# A nanobody against an L,D-TPase catalytic domain: design review

This site on the L,D-TPase catalytic domain-containing protein combines strands, a helix and adjoining loops, with hydrophobic side chains lying close to charged and polar ones. A binder has to cover the nonpolar surface while compensating polar groups for the water it displaces.

Target sequence: MGSGATPRGVHVVRARFGAGLPPGAVLLGRKFSGEVFDAELGARFPERDWVLSRILWLGGMEPGRNLGGDVDSFRRFIYIHGTPDYEPMGTPASHGCIRMRNDAVIRLFDQVSVGTRVTITD

Starting nanobody (VHH): EVQLVESGGGLVQPGRSLTLSCAASGFSISTYYMGWYRQAPGKQRELVAAIYDIIIVVADSVKGRFTISRDNAKNSIYLQMNSLRPEDTALYYCAAYDFYKNRKTYWGQGTQVTVSS

Co-folded model of the target and the binder:
Amino acid sequence: MGSGATPRGVHVVRARFGAGLPPGAVLLGRKFSGEVFDAELGARFPERDWVLSRILWLGGMEPGRNLGGDVDSFRRFIYIHGTPDYEPMGTPASHGCIRMRNDAVIRLFDQVSVGTRVTITD
Amino acid sequence: EVQLVESGGGLVQPGRSLTLSCAASGFSISTYYMGWYRQAPGKQRELVAAIYDIIIVVADSVKGRFTISRDNAKNSIYLQMNSLRPEDTALYYCAAYDFYKNRKTYWGQGTQVTVSS
Repeated sequence: MGSGATPRGVHVVRARFGAGLPPGAVLLGRKFSGEVFDAELGARFPERDWVLSRILWLGGMEPGRNLGGDVDSFRRFIYIHGTPDYEPMGTPASHGCIRMRNDAVIRLFDQVSVGTRVTITD
Repeated sequence: EVQLVESGGGLVQPGRSLTLSCAASGFSISTYYMGWYRQAPGKQRELVAAIYDIIIVVADSVKGRFTISRDNAKNSIYLQMNSLRPEDTALYYCAAYDFYKNRKTYWGQGTQVTVSS
């Protein structure tokens, strides 16, 4: 909320969305839109911030750093999520979310549960 | 050729610590999904900890006790295991997933950790 930067430190998975969806499934409001991302769809909406495949919604565990107030990762809707495969890795997402390749986020999603500790490093 | 070589396993008493190492060759670990997995006799292989980009994940069963780390200069990952318990006894594997070229998981041979008094 404050800087819009990706919050660092210890987090926990608070919620998971997109189980069973195909790679590249478009998510709107944490729900499957019915569409799967492709180049035509991306070209129609070139400015759109895409949330694909899976969402892992993070909650902070470090008061004053990622928990509470305007730095609270959960209240900022900080996600780990899929992104179009042509996106460069490591590019910051708007509002501080963490973008992953679609197959990477699907693998991560299958290996975690609500309550799993996730640390965001520098 | 991709290779992963684990080391650091052994027999230790409960409450003690061990550090596992995994030296990788044939690729740069900085672009890979890297992890430690373990398999106890009669059980399925389970994730212990993973590291990808800026993300670290630790399994519930070892949170607060085990720490994964990465040294890109040595092309290695590590697992610091503290406060070891008998239920941590397992064969520990290093794994790397290649999202870019082969879309394939590479496994090390494993290193045995035995926690017994």

All structures and binding outcomes here were predicted by a computer model, and none was measured. Residues are numbered sequentially along each chain, without an antibody numbering scheme. Each step was compared with the current lead, initially the starting design.

## The CDR2 strand and neighboring loops

Step 1 made V58→P in CDR2, which the calculation disfavored. The valine backbone had hydrogen-bonded to the backbone of target R117, and the variant could not be placed reliably. Proline lacks an amide hydrogen and restricts the chain, so it may have disturbed this pairing.

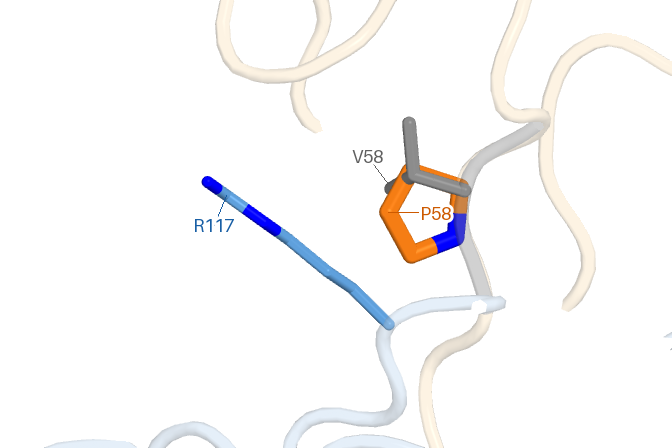
V58→P beside target R117, with the old side chain gray, the new one orange and target residues blue. Dashes in these pictures mark polar contacts in a single prediction; only those that persist from model to model count as bonds in the text.

Step 2 combined T31→S in CDR1 with F99→Y in CDR3 and gave a poorer predicted binder. T31 had made no consistent contact, whereas F99 had rested against target D103 and A104. Without a dependable pose, the effects of the two substitutions remained unresolved.

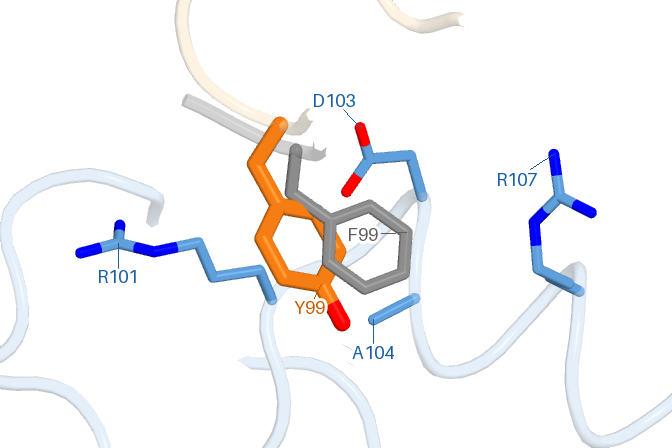
F99→Y with target R101, D103, A104 and R107.

In step 3, I56→G in CDR2 was strongly disfavored by the calculation. Isoleucine had paired its backbone with target T119 and packed against T119 and T121. No reliable pose emerged, but glycine plausibly both removed that packing and loosened the strand.

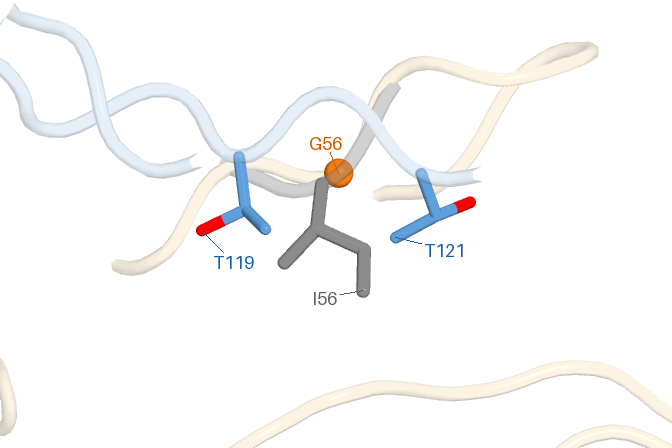
I56→G opposite target T119 and T121.

I54→L, also in CDR2, made a poorer predicted binder in step 4. I54 had lain against target I120 and formed backbone hydrogen bonds with T121. The variant's placement was uncertain, and the old contacts did not explain the cost of so conservative a change.

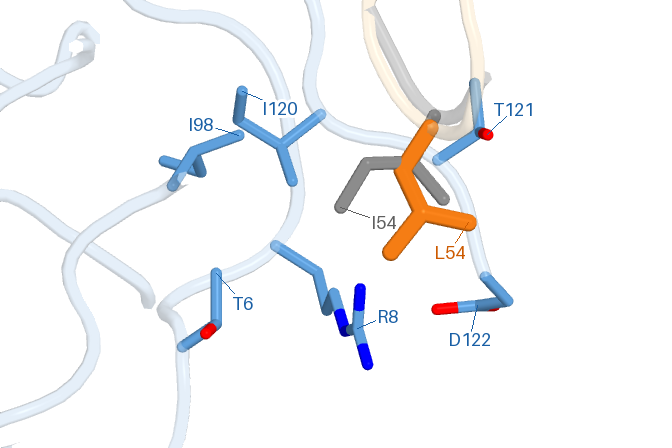
I54→L near target I98, I120 and T121.

Step 5 introduced I55→W and I56→Y together, and the calculation strongly disfavored the pair. I55 had nestled among target I80, I98 and M100, next to the strand contacts of binder I56. Two aromatic side chains may have been too bulky here, although there was no trustworthy pose to confirm it.

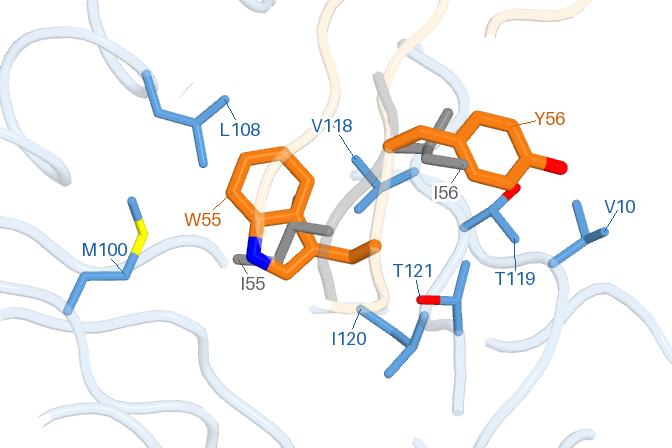
I55→W and I56→Y laid onto the earlier design's pose, with target M100, L108 and V118 through T121.

## CDR3, CDR1 and the target helix

Step 6, R103→Y in CDR3, produced a much poorer predicted binder. The binder's arginine had formed a salt bridge with target D103, which neutral tyrosine cannot reproduce. Loss of that charge probably contributed, though the model settled on no clear binding mode.

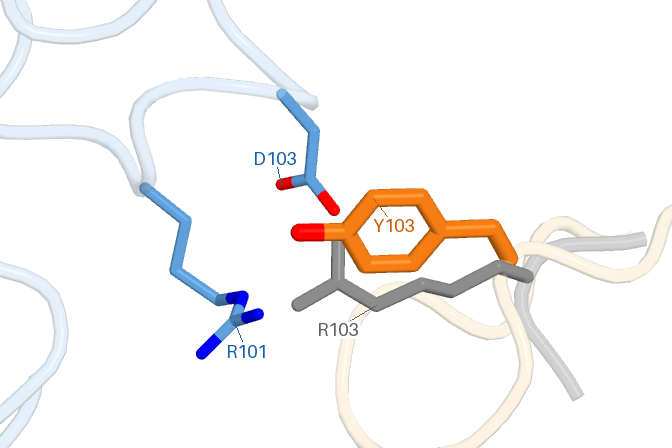
Binder R103→Y beside target R101 and D103.

The calculation disfavored step 7, which paired Y33→F in CDR1 with I54→L. Y33 had covered target R107, L108 and Q111 and hydrogen-bonded to Q111. Phenylalanine lacks the hydroxyl, but the pose was unreliable and I54→L had already been unfavorable alone, so the role of Y33→F stayed open.

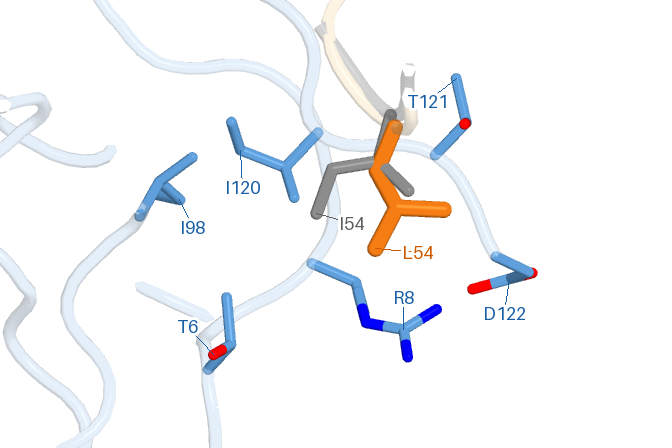
The I54→L substitution of this pair, near target I98, I120 and T121.

Step 8 changed CDR3 with F99→V and Y100→I, giving a much better predicted binder that became the current lead. V99 kept the contact with target A104 but not D103, and I100 lay against target R101 as tyrosine had. Binder R103 gained packing against target D103, while V58 lost its backbone bond to target R117. Smaller aliphatic side chains may have let the loop seat better, but neither substitution was tested alone.

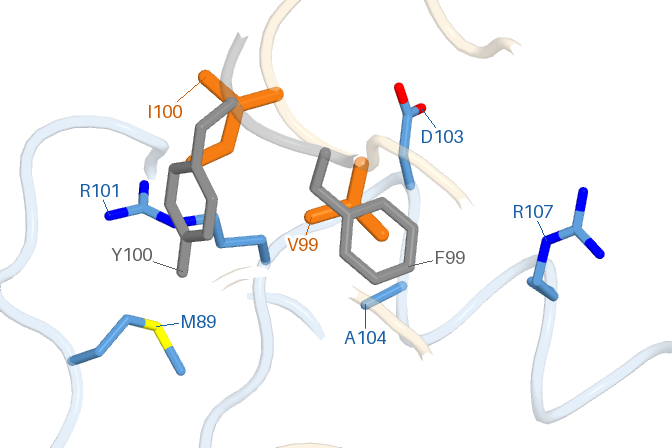
F99→V and Y100→I with target M89, R101, D103, A104 and R107.

## The target strand around R117 and T119

In step 9, V58→D was favored by the calculation and carried forward. Valine had by then only grazed target T116 and R117, whereas aspartate formed a salt bridge with R117. Binder K63 also ceased to sit against that arginine, so an attractive charge pair appeared to replace a repulsive one.

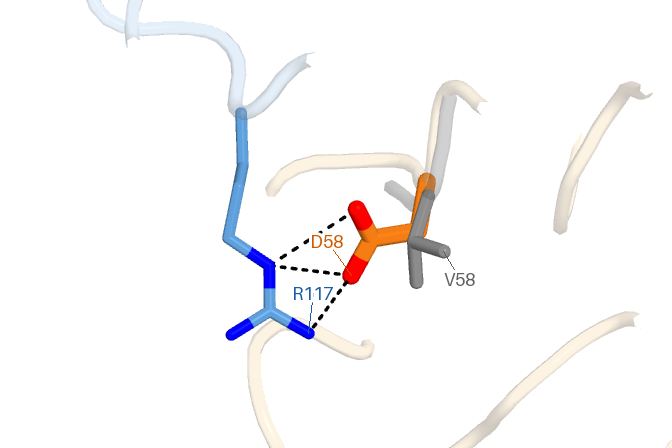
V58→D beside target R117.

Step 10 joined I56→L to V99→Y and yielded a much poorer predicted binder. Leucine preserved the contacts with target T119 and T121, but Y99 only brushed target R101, where valine had packed against R101 and A104. Binder Y33 also lost its hold on target R107 and L108 and its hydrogen bond to Q111, as Y52 took up contacts with the latter two. The larger ring may have shifted the binder on the helix, though leucine could not be cleared.

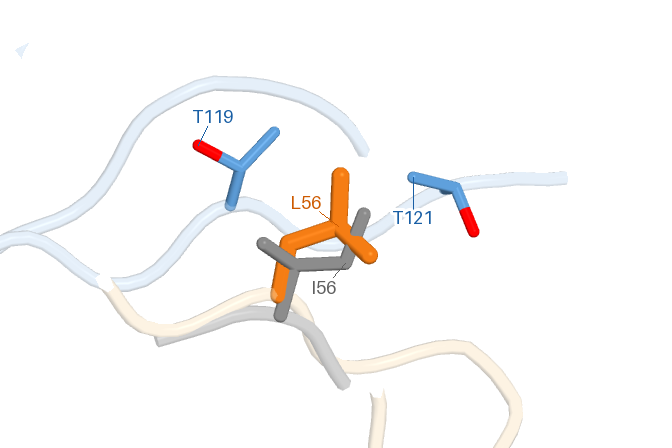
I56→L opposite target T119 and T121.

## Polar contacts on the helix and strand

Y33→W was strongly disfavored by the calculation in step 11. Tryptophan still covered target R107 and L108 but lost both packing and hydrogen bonding with Q111, and binder V57 parted from target V112. The larger ring apparently could not reproduce tyrosine's fit.

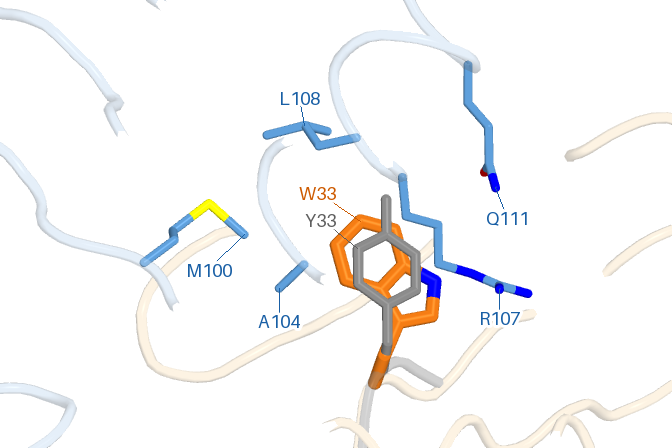
Y33→W against target R107, L108 and Q111.

Step 12 made R103→G, a poorer predicted binder. The salt bridge and packing with target D103 disappeared, leaving glycine with no lasting contact. Binder Y97 came to touch D103, but a neutral ring was presumably an inadequate replacement for the charge.

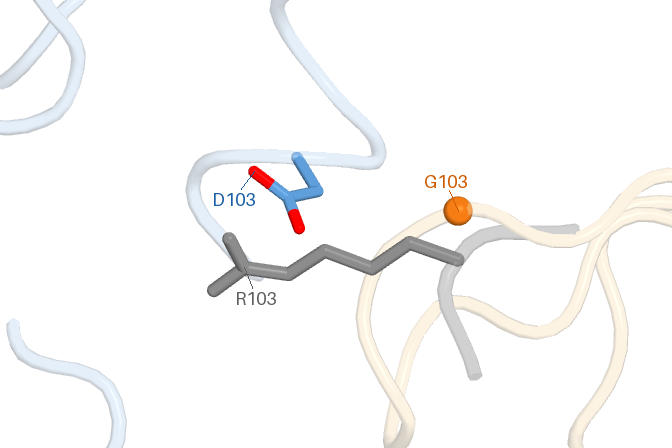
Binder R103→G beside target D103.

With I54→Q in step 13, predicted binding was about unchanged, and the current lead was kept. Glutamine retained the backbone bonds to target T121 and exchanged packing against I120 for packing and further hydrogen bonding with T121. These gains may have offset losses elsewhere, including the salt bridge from D58 to target R117.

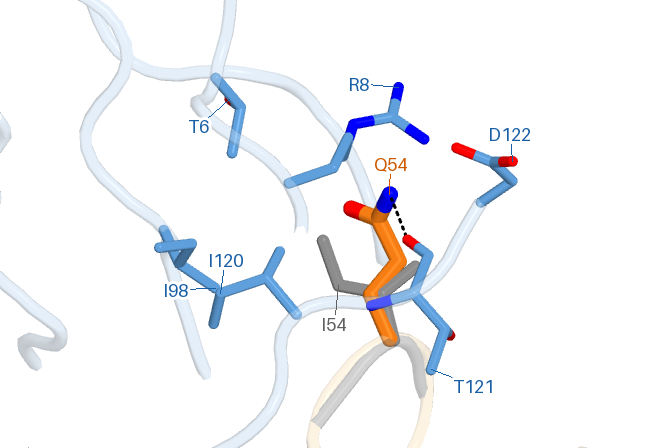
I54→Q near target I120, T121 and D122.

The calculation disfavored R103→N in step 14. Asparagine still touched target D103 and hydrogen-bonded to it, but the salt bridge was gone, as was Y33's packing against target Q111. Together with the tyrosine and glycine variants, this suggested that positive charge mattered beyond contact alone.

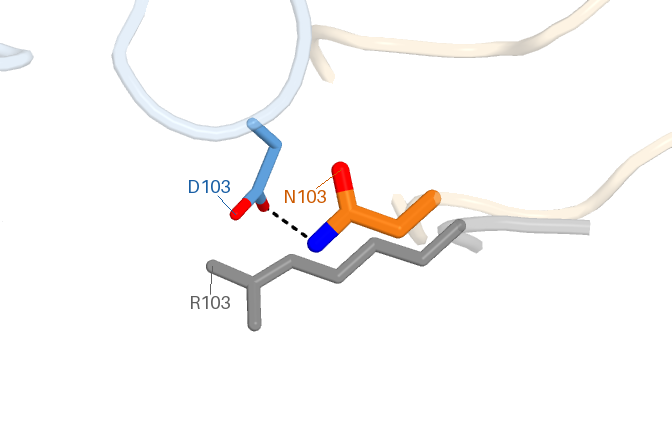
Binder R103→N beside target D103.

## The hydrophobic patch and its flanks

Step 15 combined Y33→E with I55→V and gave a poorer predicted binder. Glutamate formed a salt bridge with target R107 but gave up tyrosine's packing and its bond to Q111, and binder T105 lost its hydrogen bond to R107. Valine reached only I80 of the target's I80, I98 and M100 patch. This step alone could not apportion the loss.

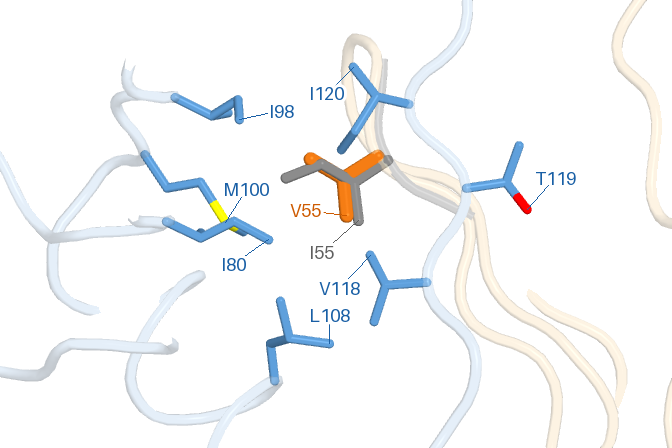
I55→V among target I80, I98 and M100.

In step 16, D58→W was strongly disfavored by the calculation. Tryptophan leaned on target T119 instead of forming a salt bridge with R117. Added nonpolar bulk seemed a poor exchange for a complementary charge.

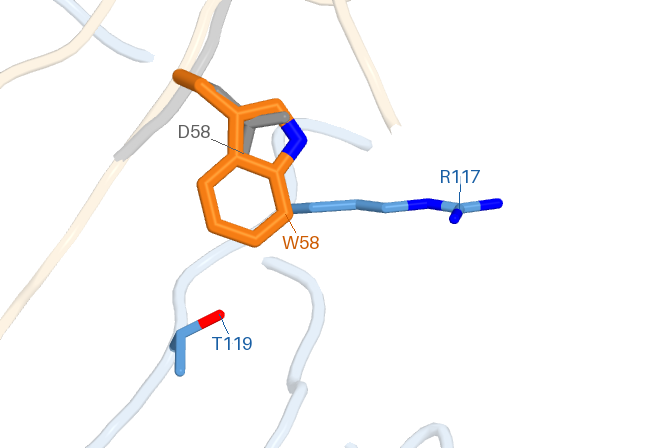
D58→W with target R117 and T119.

Step 17, I56→P, gave a much poorer predicted binder. No credible pose was obtained. As at position 58, proline probably interfered with backbone pairing, here with target T119, and may also have sacrificed the packing against T121.

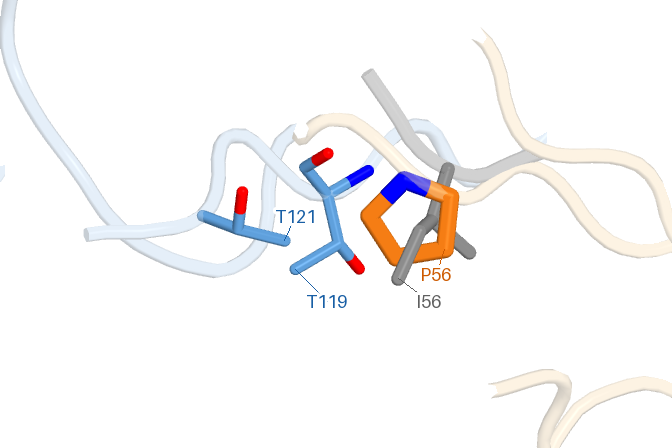
I56→P laid onto the earlier design's pose, opposite target T119 and T121.

Step 18 tested I55→V alone; the calculation favored it, and it entered the current lead. Valine kept target I80 and let go of I98 and M100, while binder Y33 gained contact with target A104, and V99 with target D103. A shorter side chain may have allowed closer seating on the helix. The result also pointed to Y33→E as the liability in step 15.

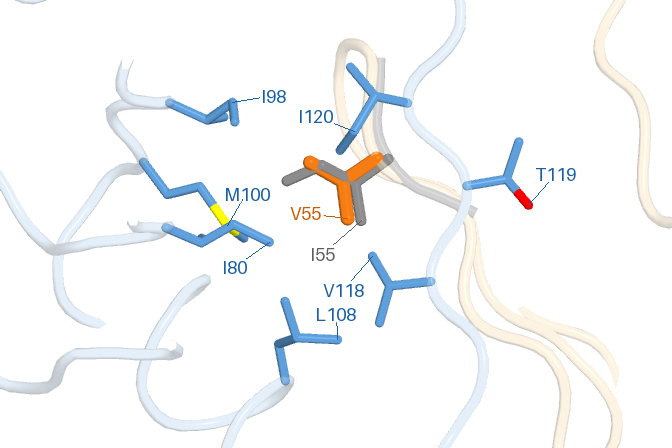
I55→V with target I80, I98, M100 and L108.

Y33→L made a poorer predicted binder in step 19. Tyrosine had spanned target A104, R107, L108 and Q111, whereas leucine touched only R107 and offered no hydrogen bond to Q111. Both the ring's reach and its hydroxyl probably mattered.

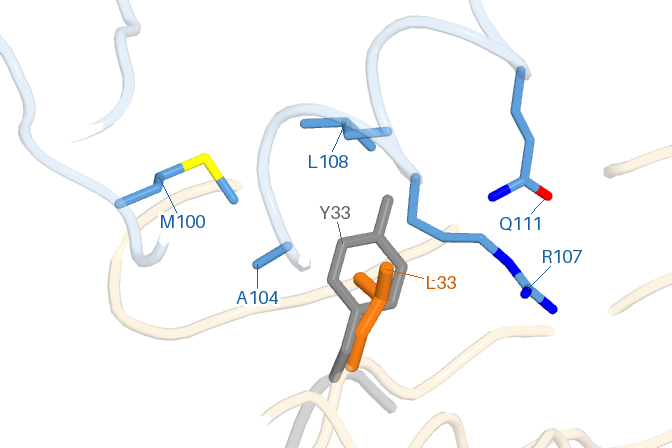
Y33→L against target A104, R107, L108 and Q111.

## The interface as a whole

The highest-ranked design was that of step 18, carrying I55→V, V58→D, F99→V and Y100→I. It was a much better predicted binder than the start, with a confidently modelled interface.

Final sequence: EVQLVESGGGLVQPGRSLTLSCAASGFSISTYYMGWYRQAPGKQRELVAAIYDIVIVDADSVKGRFTISRDNAKNSIYLQMNSLRPEDTALYYCAAYDVIKNRKTYWGQGTQVTVSS

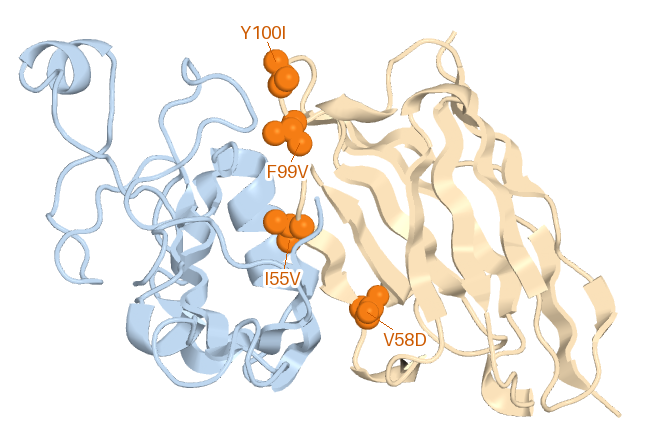
The final complex, with the target pale blue, the binder pale orange and side chains that differ from the start as orange spheres.

Along the target strand, the predictions favored a CDR2 whose positions 54, 56 and 58 paired backbones with target T121, T119 and R117. Isoleucine suited position 56, and aspartate at 58 complemented the arginine. Position 54 accepted isoleucine or glutamine, while leucine fared worse. Valine was preferred at 55, facing target I80.

On the target helix, the predictions favored tyrosine at binder position 33, for broad packing and a hydrogen bond to target Q111, and arginine at 103, for a salt bridge with target D103. Binder V99 and I100 were supported only as a pair, and I100 made no steady contact in the final model. Binder Y37, L47, Y52, V57, Y97 and T105 also touched the target but were never varied.

The predictions argued against proline in the paired strand, glycine at 56, tryptophan at 58, and replacing Y33 or R103. Variants that introduced aromatic rings at 55, 56 or 99 also ranked lower, although each carried a second substitution.